# Fitting a nanobody to an acidic face of a DUF6547 family protein

How can a binder grip a surface where aspartates sit among small hydrophobic patches and aromatic rings? Burying a carboxylate means replacing the water around it with other partners, while the nonpolar surface beside it needs covering. That is the problem posed by this largely helical site on a DUF6547 family protein from Verrucomicrobiota.

The target sequence, possibly one domain of the protein: MSTPLQLYKKLLDGLVSIRTDVLGMWIRDRGWPELPENQKFNELLAQLTPEQREVVADIAAQARDGGIHDALVHLHDQICIDGLRLVQNGIELPVEPFDTQLYWDWTARCLGADWPDEQPQTTHLDGNSTRHEQMVDAVPKD

The starting nanobody: QVQLVESGGGLVQAEGSLRLSCLVSGDYISFNTVGWYRQAPGKQREFVARISRFGGTYYADSVRGRFTISKDNSKKTLYLQMGSLQPEDTAVYYCRLYGKRSYWGQGTQVTVSS

This is the structural model for those sequences.
Amino acid sequence: MSTPLQLYKKLLDGLVSIRTDVLGMWIRDRGWPELPENQKFNELLAQLTPEQREVVADIAAQARDGGIHDALVHLHDQICIDGLRLVQNGIELPVEPFDTQLYWDWTARCLGADWPDEQPQTTHLDGNSTRHEQMVDAVPKD
Amino acid sequence: QVQLVESGGGLVQAEGSLRLSCLVSGDYISFNTVGWYRQAPGKQREFVARISRFGGTYYADSVRGRFTISKDNSKKTLYLQMGSLQPEDTAVYYCRLYGKRSYWGQGTQVTVSS
Repeated sequence: MSTPLQLYKKLLDGLVSIRTDVLGMWIRDRGWPELPENQKFNELLAQLTPEQREVVADIAAQARDGGIHDALVHLHDQICIDGLRLVQNGIELPVEPFDTQLYWDWTARCLGADWPDEQPQTTHLDGNSTRHEQMVDAVPKD
Repeated sequence: QVQLVESGGGLVQAEGSLRLSCLVSGDYISFNTVGWYRQAPGKQREFVARISRFGGTYYADSVRGRFTISKDNSKKTLYLQMGSLQPEDTAVYYCRLYGKRSYWGQGTQVTVSS
């Protein structure tokens, strides 16, 4: 039986895992499945170098990740402002269980950061990437 | 050390226009969603608009079509162009950075007279 915190972690790690690179594989190697609606994509890919395909695949991955992030920003605001709650089998998922925002926790997991309560050291994450730290880690003075 | 400084508020007549700016310290505006909220006296702070780090925008229904959010990463500035202003838009407008926590500016007063 999962605790509320375990359900929260599982939800977010599930959202990390759905970032499969099937579309990237199509762009880099196989092309889209051969259906009439996909012909224009495969015609474009035939004109691209492997290096250009790599760039297009990276653009597609960034668009996917940006979409998930924006959805989590929206969901977080619905939870915190509009009183939306996530419930699984009668168990309400926690709101901000680490005093961090929903989309931030997802982004940290995408970058490989451990959950705060699973750190081998006690309190602060000094090993996070420079990119994650630039996404804001300061406490404003009111 | 996040610093957000709003400017551009003031007194304006109904149906008028105003442009708010928010200067964001460091490179945070390039890597984070930023947005605008407002708070009228005696009311809770409410969402106005936000812009994702990749440029996607989202607006509250009450301002959609009248307000435009934009940003300039090189100037580290978030903007809110407000048009067709109504007295109910009167509020303190706050810039928000969507980071590890919510980070807020000090606010700028917008007053719309009828």

All structures and binding effects here are computed, and none is measured. Numbering runs sequentially along each chain, without an antibody scheme.

In the starting model, the binder's Tyr37, Arg50, Arg96 and Tyr98 surround the target's Asp77. Of the three binding loops, CDR3 runs along target residues 99 to 104, CDR2 meets a helix, and CDR1 lies near target residues 134 to 136. Each step mutates the parent, the best design so far.

## Ser102Asn

What does a larger polar side chain do at this CDR3 position? Ser102Asn leaves predicted binding about the same, and the parent stays. Serine only grazes the target's Gln101 and Pro140, and asparagine only Gln101, so there seems little to gain or lose.

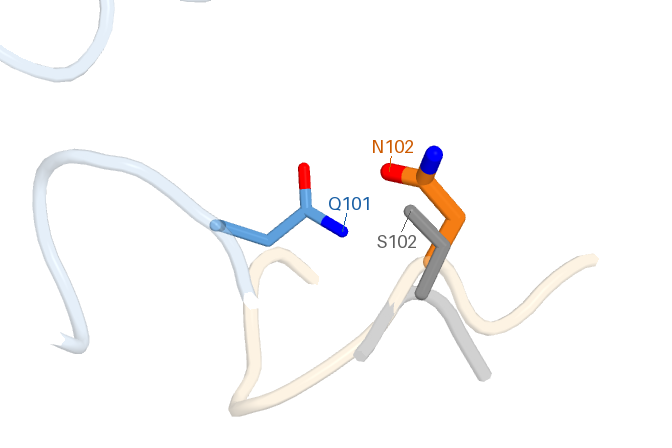
Ser102Asn beside the target's Gln101, with the old side chain gray, the new one orange and target residues blue. Here and below, any dashes link polar atoms that lie close in one sampled model; the text goes by what most predictions agree on, which may be fewer bonds.

## Phe31Asn

What happens when a CDR1 ring becomes an amide? Phe31Asn is favored by the calculation and becomes the parent. Phenylalanine brushes the target's Gln134 and Met135, and asparagine brushes Val136 and Asp137. The binder shifts, bringing its Tyr28 against the target's Ala138 and Pro140, and its Tyr37 against Asp77. The benefit may come from this reseating.

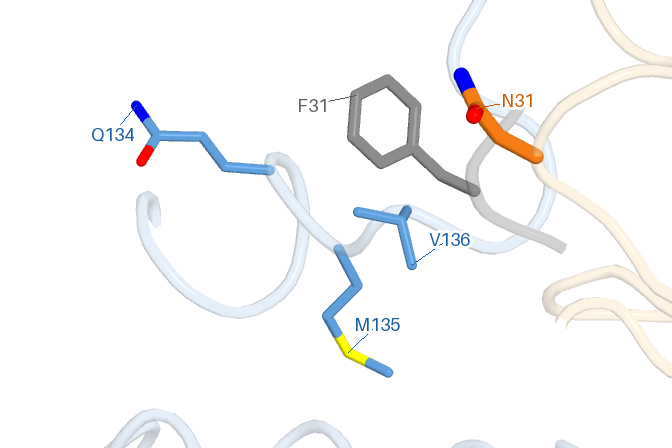
Phe31Asn with the target's Gln134, Met135 and Val136.

## Tyr58Asn/Lys100Gly

How do smaller residues fare in CDR2 and CDR3 together? Tyr58Asn/Lys100Gly is strongly disfavored by the calculation, with no reliable pose. In the parent, Tyr58 hydrogen-bonds to the target's Asp70, while Lys100 lies against the target's Thr100 and Trp104 and pairs backbones with Gln101. Glycine removes that packing and may loosen the loop, but either mutation could be responsible.

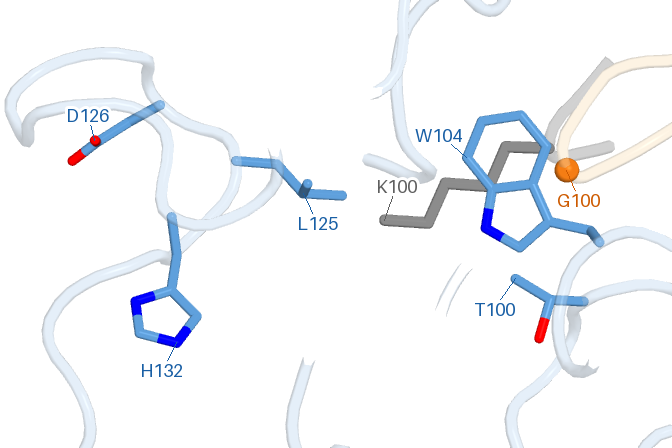
Lys100Gly with the target's Thr100, Trp104 and His132.

## Arg53Asn

Does the charge at this CDR2 position matter? The calculation rates Arg53Asn about level with the parent, which stays. Arginine packs against the target's Val136 and forms a salt bridge with Asp137, whereas asparagine just reaches His69. Exposed salt bridges often contribute little because water competes for both partners, which may apply here.

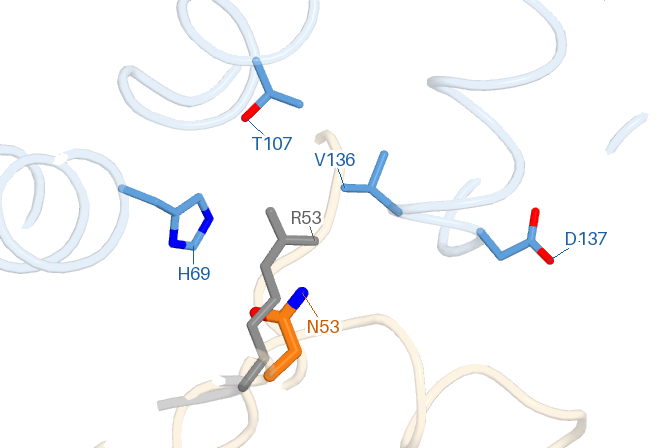
Arg53Asn with the target's His69, Val136 and Asp137.

## Asp27Gly/Phe54Asn

What follows from trimming CDR1 and CDR2 at once? Asp27Gly/Phe54Asn is a poorer predicted binder. Glycine gives up Asp27's contact with the target's Lys141. Phe54 covers the target's Gln62, Gly66 and His69, where asparagine makes only glancing contact. A helical glycine leaves a flat patch suited to a ring, so uncovering it is one plausible cost.

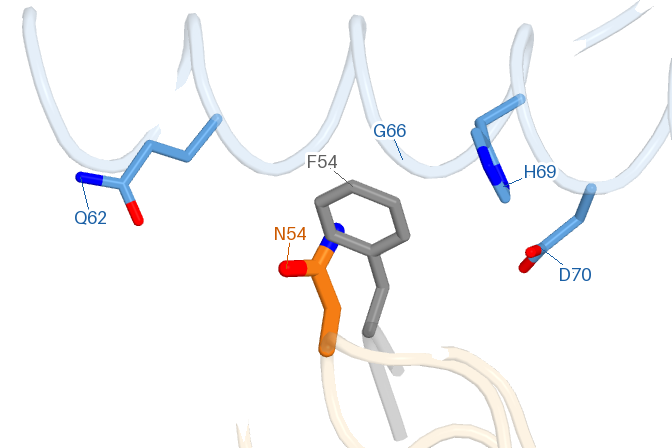
Phe54Asn with the target's Gln62, Gly66 and His69.

## Thr33Asn/Arg101Phe

How about an amide in CDR1 and a ring in CDR3? The calculation disfavors Thr33Asn/Arg101Phe. Asn33 gains a hydrogen bond to the target's Asp70, but Phe101 cannot reproduce arginine's salt bridge and backbone hydrogen bond with the target's Asp99. That loss may outweigh the gain, though neither mutation is tested alone.

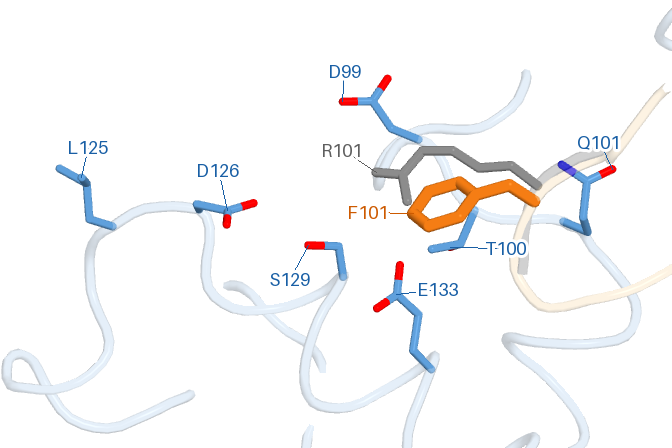
Arg101Phe with the target's Asp99, Thr100 and Gln101.

## Tyr58Leu

What does an aliphatic side chain do at this CDR2 position? Tyr58Leu is disfavored by the calculation. Tyrosine both packs against and hydrogen-bonds to the target's Asp70, while leucine, shorter and lacking a donor, finds no lasting contact. The binder shifts and its Ser52 also loses Asp70, suggesting that Tyr58 helps seat the whole loop.

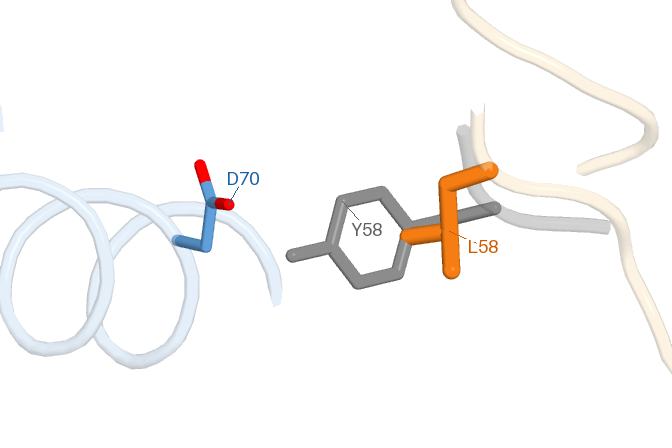
Tyr58Leu with the target's Asp70.

## Ser52Arg/Tyr98Phe/Tyr103Trp

How does a new CDR2 charge combine with different CDR3 rings? Ser52Arg/Tyr98Phe/Tyr103Trp makes a poorer predicted binder. Arg52 turns a hydrogen bond with the target's Asp70 into a salt bridge, Phe98 still packs against the target's Val73 and Tyr103, and binder position 103 stays out of steady contact. The binder moves, and its Tyr28 and Arg50 lose packing. An added salt bridge does not guarantee a better prediction.

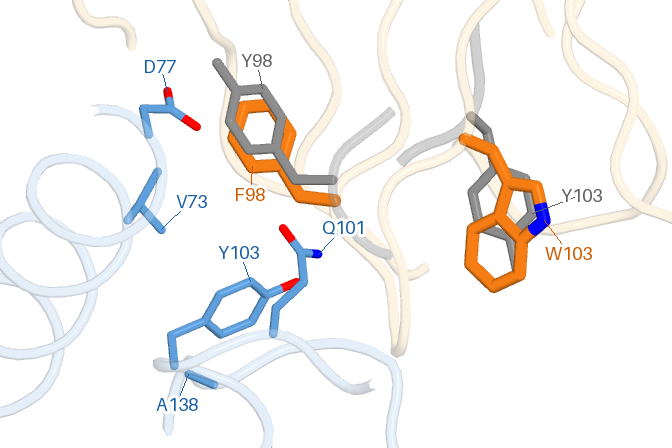
Tyr98Phe and Tyr103Trp with the target's Val73, Asp77 and Tyr103.

## Asp27Ala/Phe54Trp/Lys100Phe

What if all three loops become more hydrophobic? Asp27Ala/Phe54Trp/Lys100Phe is a far poorer predicted binder, and the model cannot place it confidently. The mutations disturb Asp27's contact with the target's Lys141, Phe54's seat on the helix, and Lys100's fit against the target's Thr100 and Trp104. The new rings may be too bulky, but their effects cannot be separated.

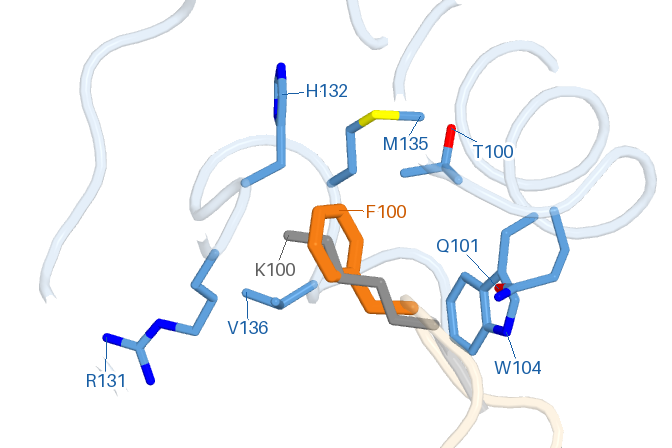
Lys100Phe with the target's Thr100, Gln101 and Trp104.

## Phe54Tyr/Gly99Ala/Ser102Ala

What do a CDR2 hydroxyl and two CDR3 alanines bring? The calculation favors Phe54Tyr/Gly99Ala/Ser102Ala, making it the parent. Tyr54 still covers the target's Gly66 and His69, Ala99 keeps the backbone hydrogen bond to the target's Tyr103, and Ala102 grazes Gln101. As the pose adjusts, the binder's Tyr98 hydrogen-bonds to Asp77 and its framework Trp104 meets Ile81. Alanine may steady CDR3, but the credit belongs to the set.

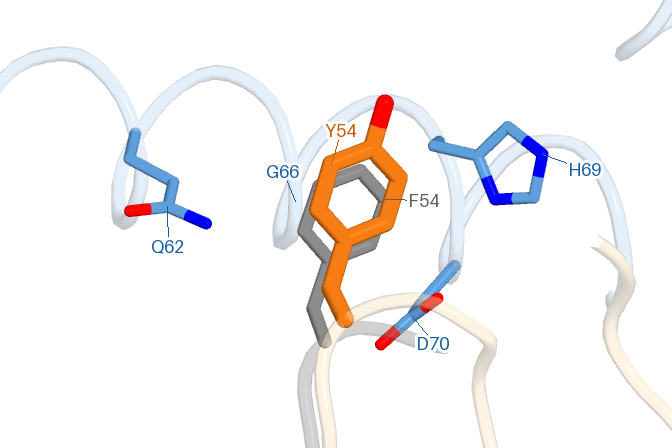
Phe54Tyr with the target's Gln62, Gly66 and His69.

## Arg101Lys

Does the kind of positive charge matter in CDR3? Arg101Lys is a better predicted binder and is carried forward. Both residues form a salt bridge with the target's Asp99, and lysine packs against it less. The pose shifts, but the contacts do not explain the gain.

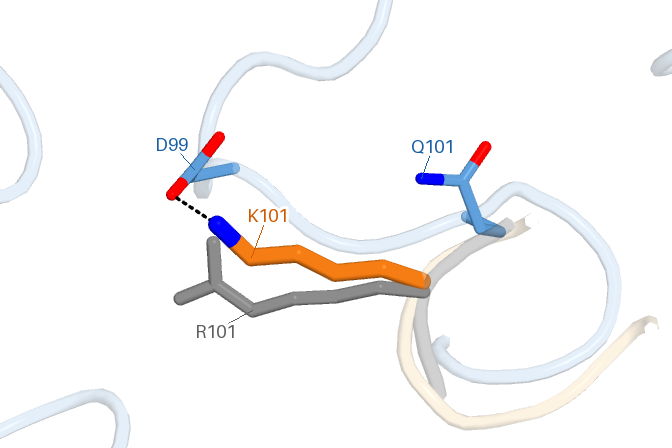
Arg101Lys with the target's Asp99 and Gln101.

## Tyr54Ser/Tyr58Phe/Tyr98Asn

What comes of replacing three tyrosines across CDR2 and CDR3? Tyr54Ser/Tyr58Phe/Tyr98Asn is heavily disfavored by the calculation and yields no dependable pose. Gone are the ring over the target's Gly66, the hydroxyl that binds Asp70, and the side chain spanning the target's Val73, Asp77 and Tyr103. Several supports probably fail together.

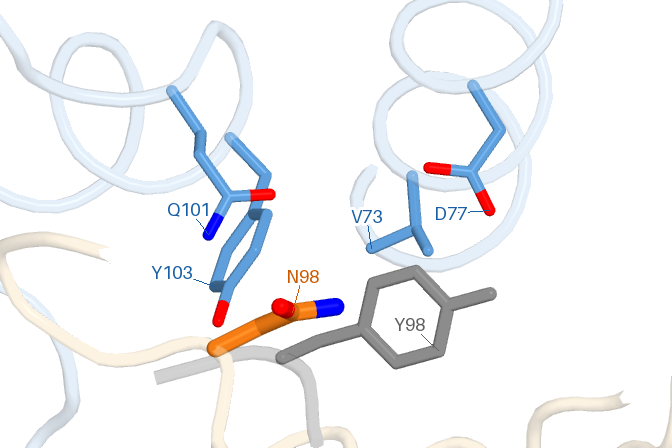
Tyr98Asn with the target's Val73, Asp77 and Tyr103.

## Ser30Arg/Thr57Ile

How do longer side chains fare in CDR1 and CDR2? Ser30Arg/Thr57Ile is favored by the calculation and becomes the parent. Neither position holds a steady target contact before or after. The pose shifts and the binder's Tyr54 gains packing against the target's Asp65, so the effect is presumably indirect.

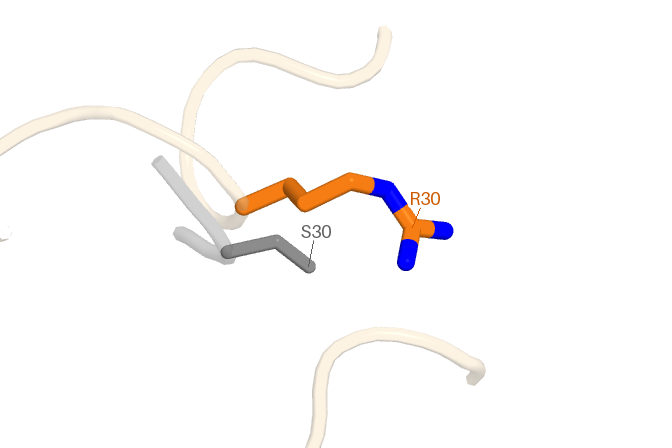
Ser30Arg, with no target residue near enough to draw.

## Lys101Arg

What happens if arginine returns to CDR3? Lys101Arg makes no clear difference to the calculation, so lysine stays. Arginine keeps the salt bridge with the target's Asp99 and adds a hydrogen bond to its backbone. Lysine's earlier advantage thus looks uncertain or dependent on context; the shared charge is the safer lesson.

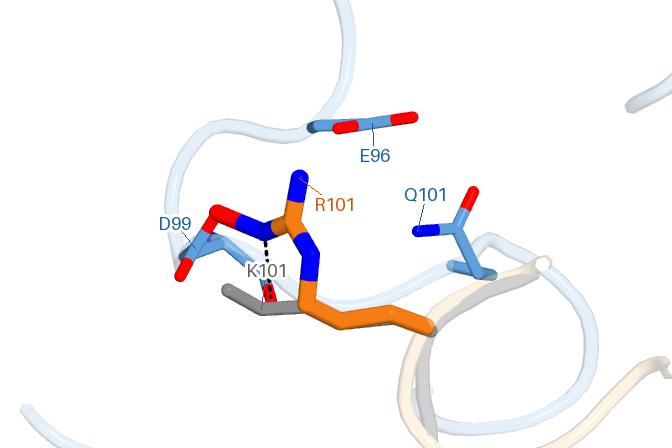
Lys101Arg with the target's Glu96, Asp99 and Gln101.

## Tyr98Phe

What is this CDR3 hydroxyl worth on its own? Tyr98Phe is a poorer predicted binder. The ring still packs against the target's Val73 and Tyr103, but contact with Asp77 disappears, including the hydrogen bond. The binder's Trp104 also leaves the target's Ile81. The hydroxyl appears to tie this region together.

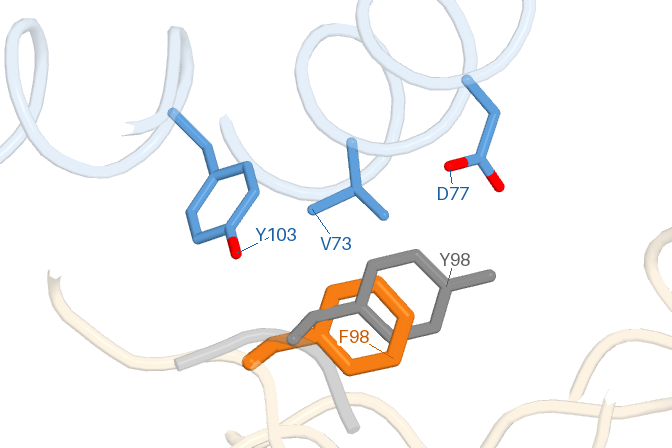
Tyr98Phe with the target's Val73, Asp77 and Tyr103.

## Tyr98His

How does a polar ring compare? The calculation disfavors Tyr98His. Histidine packs against the target's Val73 and Tyr103 but misses Asp77, and the binder's Trp104 again loses Ile81. Histidine can donate a hydrogen bond, yet probably lacks the reach here.

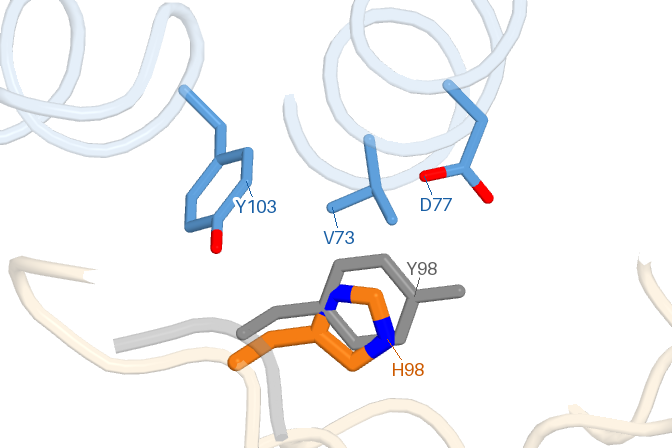
Tyr98His with the target's Val73, Asp77 and Tyr103.

## Tyr98Asn

And an amide in the same place? Tyr98Asn is a much poorer predicted binder. It retains packing against the target's Tyr103 and hydrogen-bonds to it through backbone, but loses both Val73 and Asp77. Together, these variants suggest that ring packing and the hydroxyl each contribute.

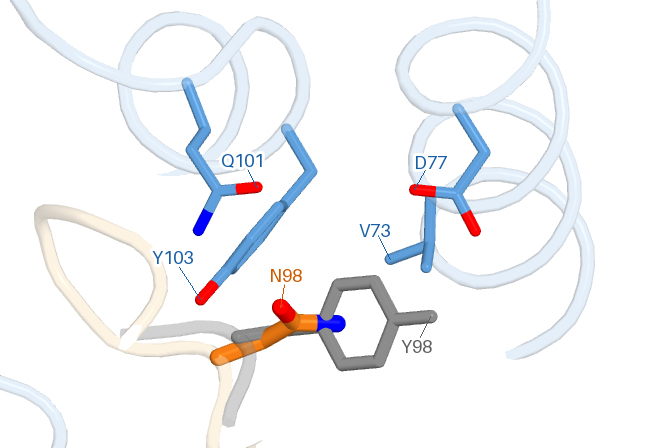
Tyr98Asn with the target's Val73, Asp77, Gln101 and Tyr103.

## Gly26Leu/Asn31Arg/Tyr54Asn

What do larger CDR1 residues do alongside a CDR2 amide? Gly26Leu/Asn31Arg/Tyr54Asn is disfavored by the calculation. Leu26 finds no stable contact, and Arg31 only skims the target's Asp137. Asn54 hydrogen-bonds to the target's Asp70 and Gly66 backbone but surrenders tyrosine's packing against Gln62, Asp65 and His69. Coverage may matter more than those bonds, although the CDR1 mutations could contribute.

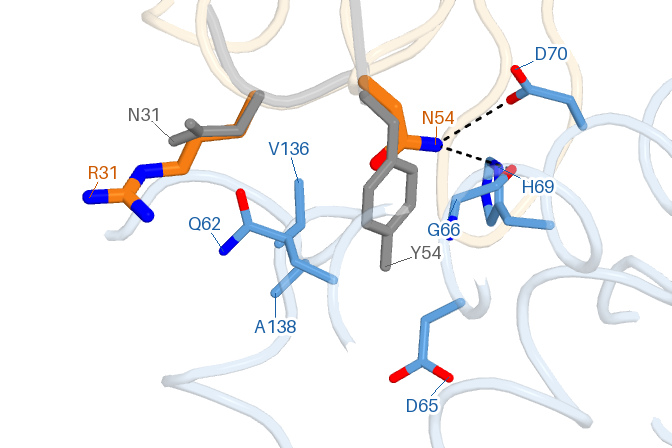
Tyr54Asn and Asn31Arg with the target's Gly66, His69, Asp70 and Ala138.

## What this target wants

The best design carries Ser30Arg/Phe31Asn/Phe54Tyr/Thr57Ile/Gly99Ala/Arg101Lys/Ser102Ala. It is a far better predicted binder than the start, with a confidently modelled interface.

Its sequence: QVQLVESGGGLVQAEGSLRLSCLVSGDYIRNNTVGWYRQAPGKQREFVARISRYGGIYYADSVRGRFTISKDNSKKTLYLQMGSLQPEDTAVYYCRLYAKKAYWGQGTQVTVSS

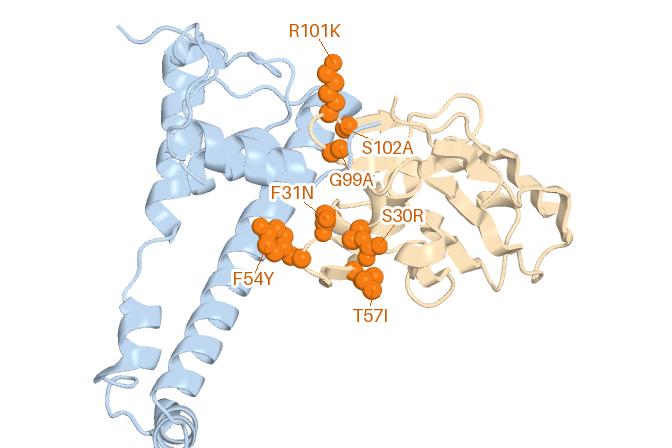
The final complex, with the target pale blue, the binder pale orange and side chains that differ from the start as orange spheres.

The predictions favor tyrosines that pack against the target's aspartates while hydrogen-bonding to them. Single mutations make the case for binder Tyr58 at Asp70, and for binder Tyr98 at Asp77, where its ring also covers the target's Val73 and Tyr103. The binder's Ser52 supports the first site, and its Tyr37, Arg50 and Arg96 the second.

With less certainty, they favor phenylalanine or tyrosine at binder position 54 over the target's Gly66 and His69, and lysine or arginine at binder position 101 facing Asp99. Binder Lys100, lying against the target's Thr100 and Trp104, is best kept: both designs that replace it lose their pose, though each carries other mutations. Binder positions 53 and 102 tolerate asparagine, and position 31 prefers it to phenylalanine.

The predictions argue against shortening the key tyrosines, removing the hydroxyl at binder position 98, or trading broad packing for an extra hydrogen bond or salt bridge.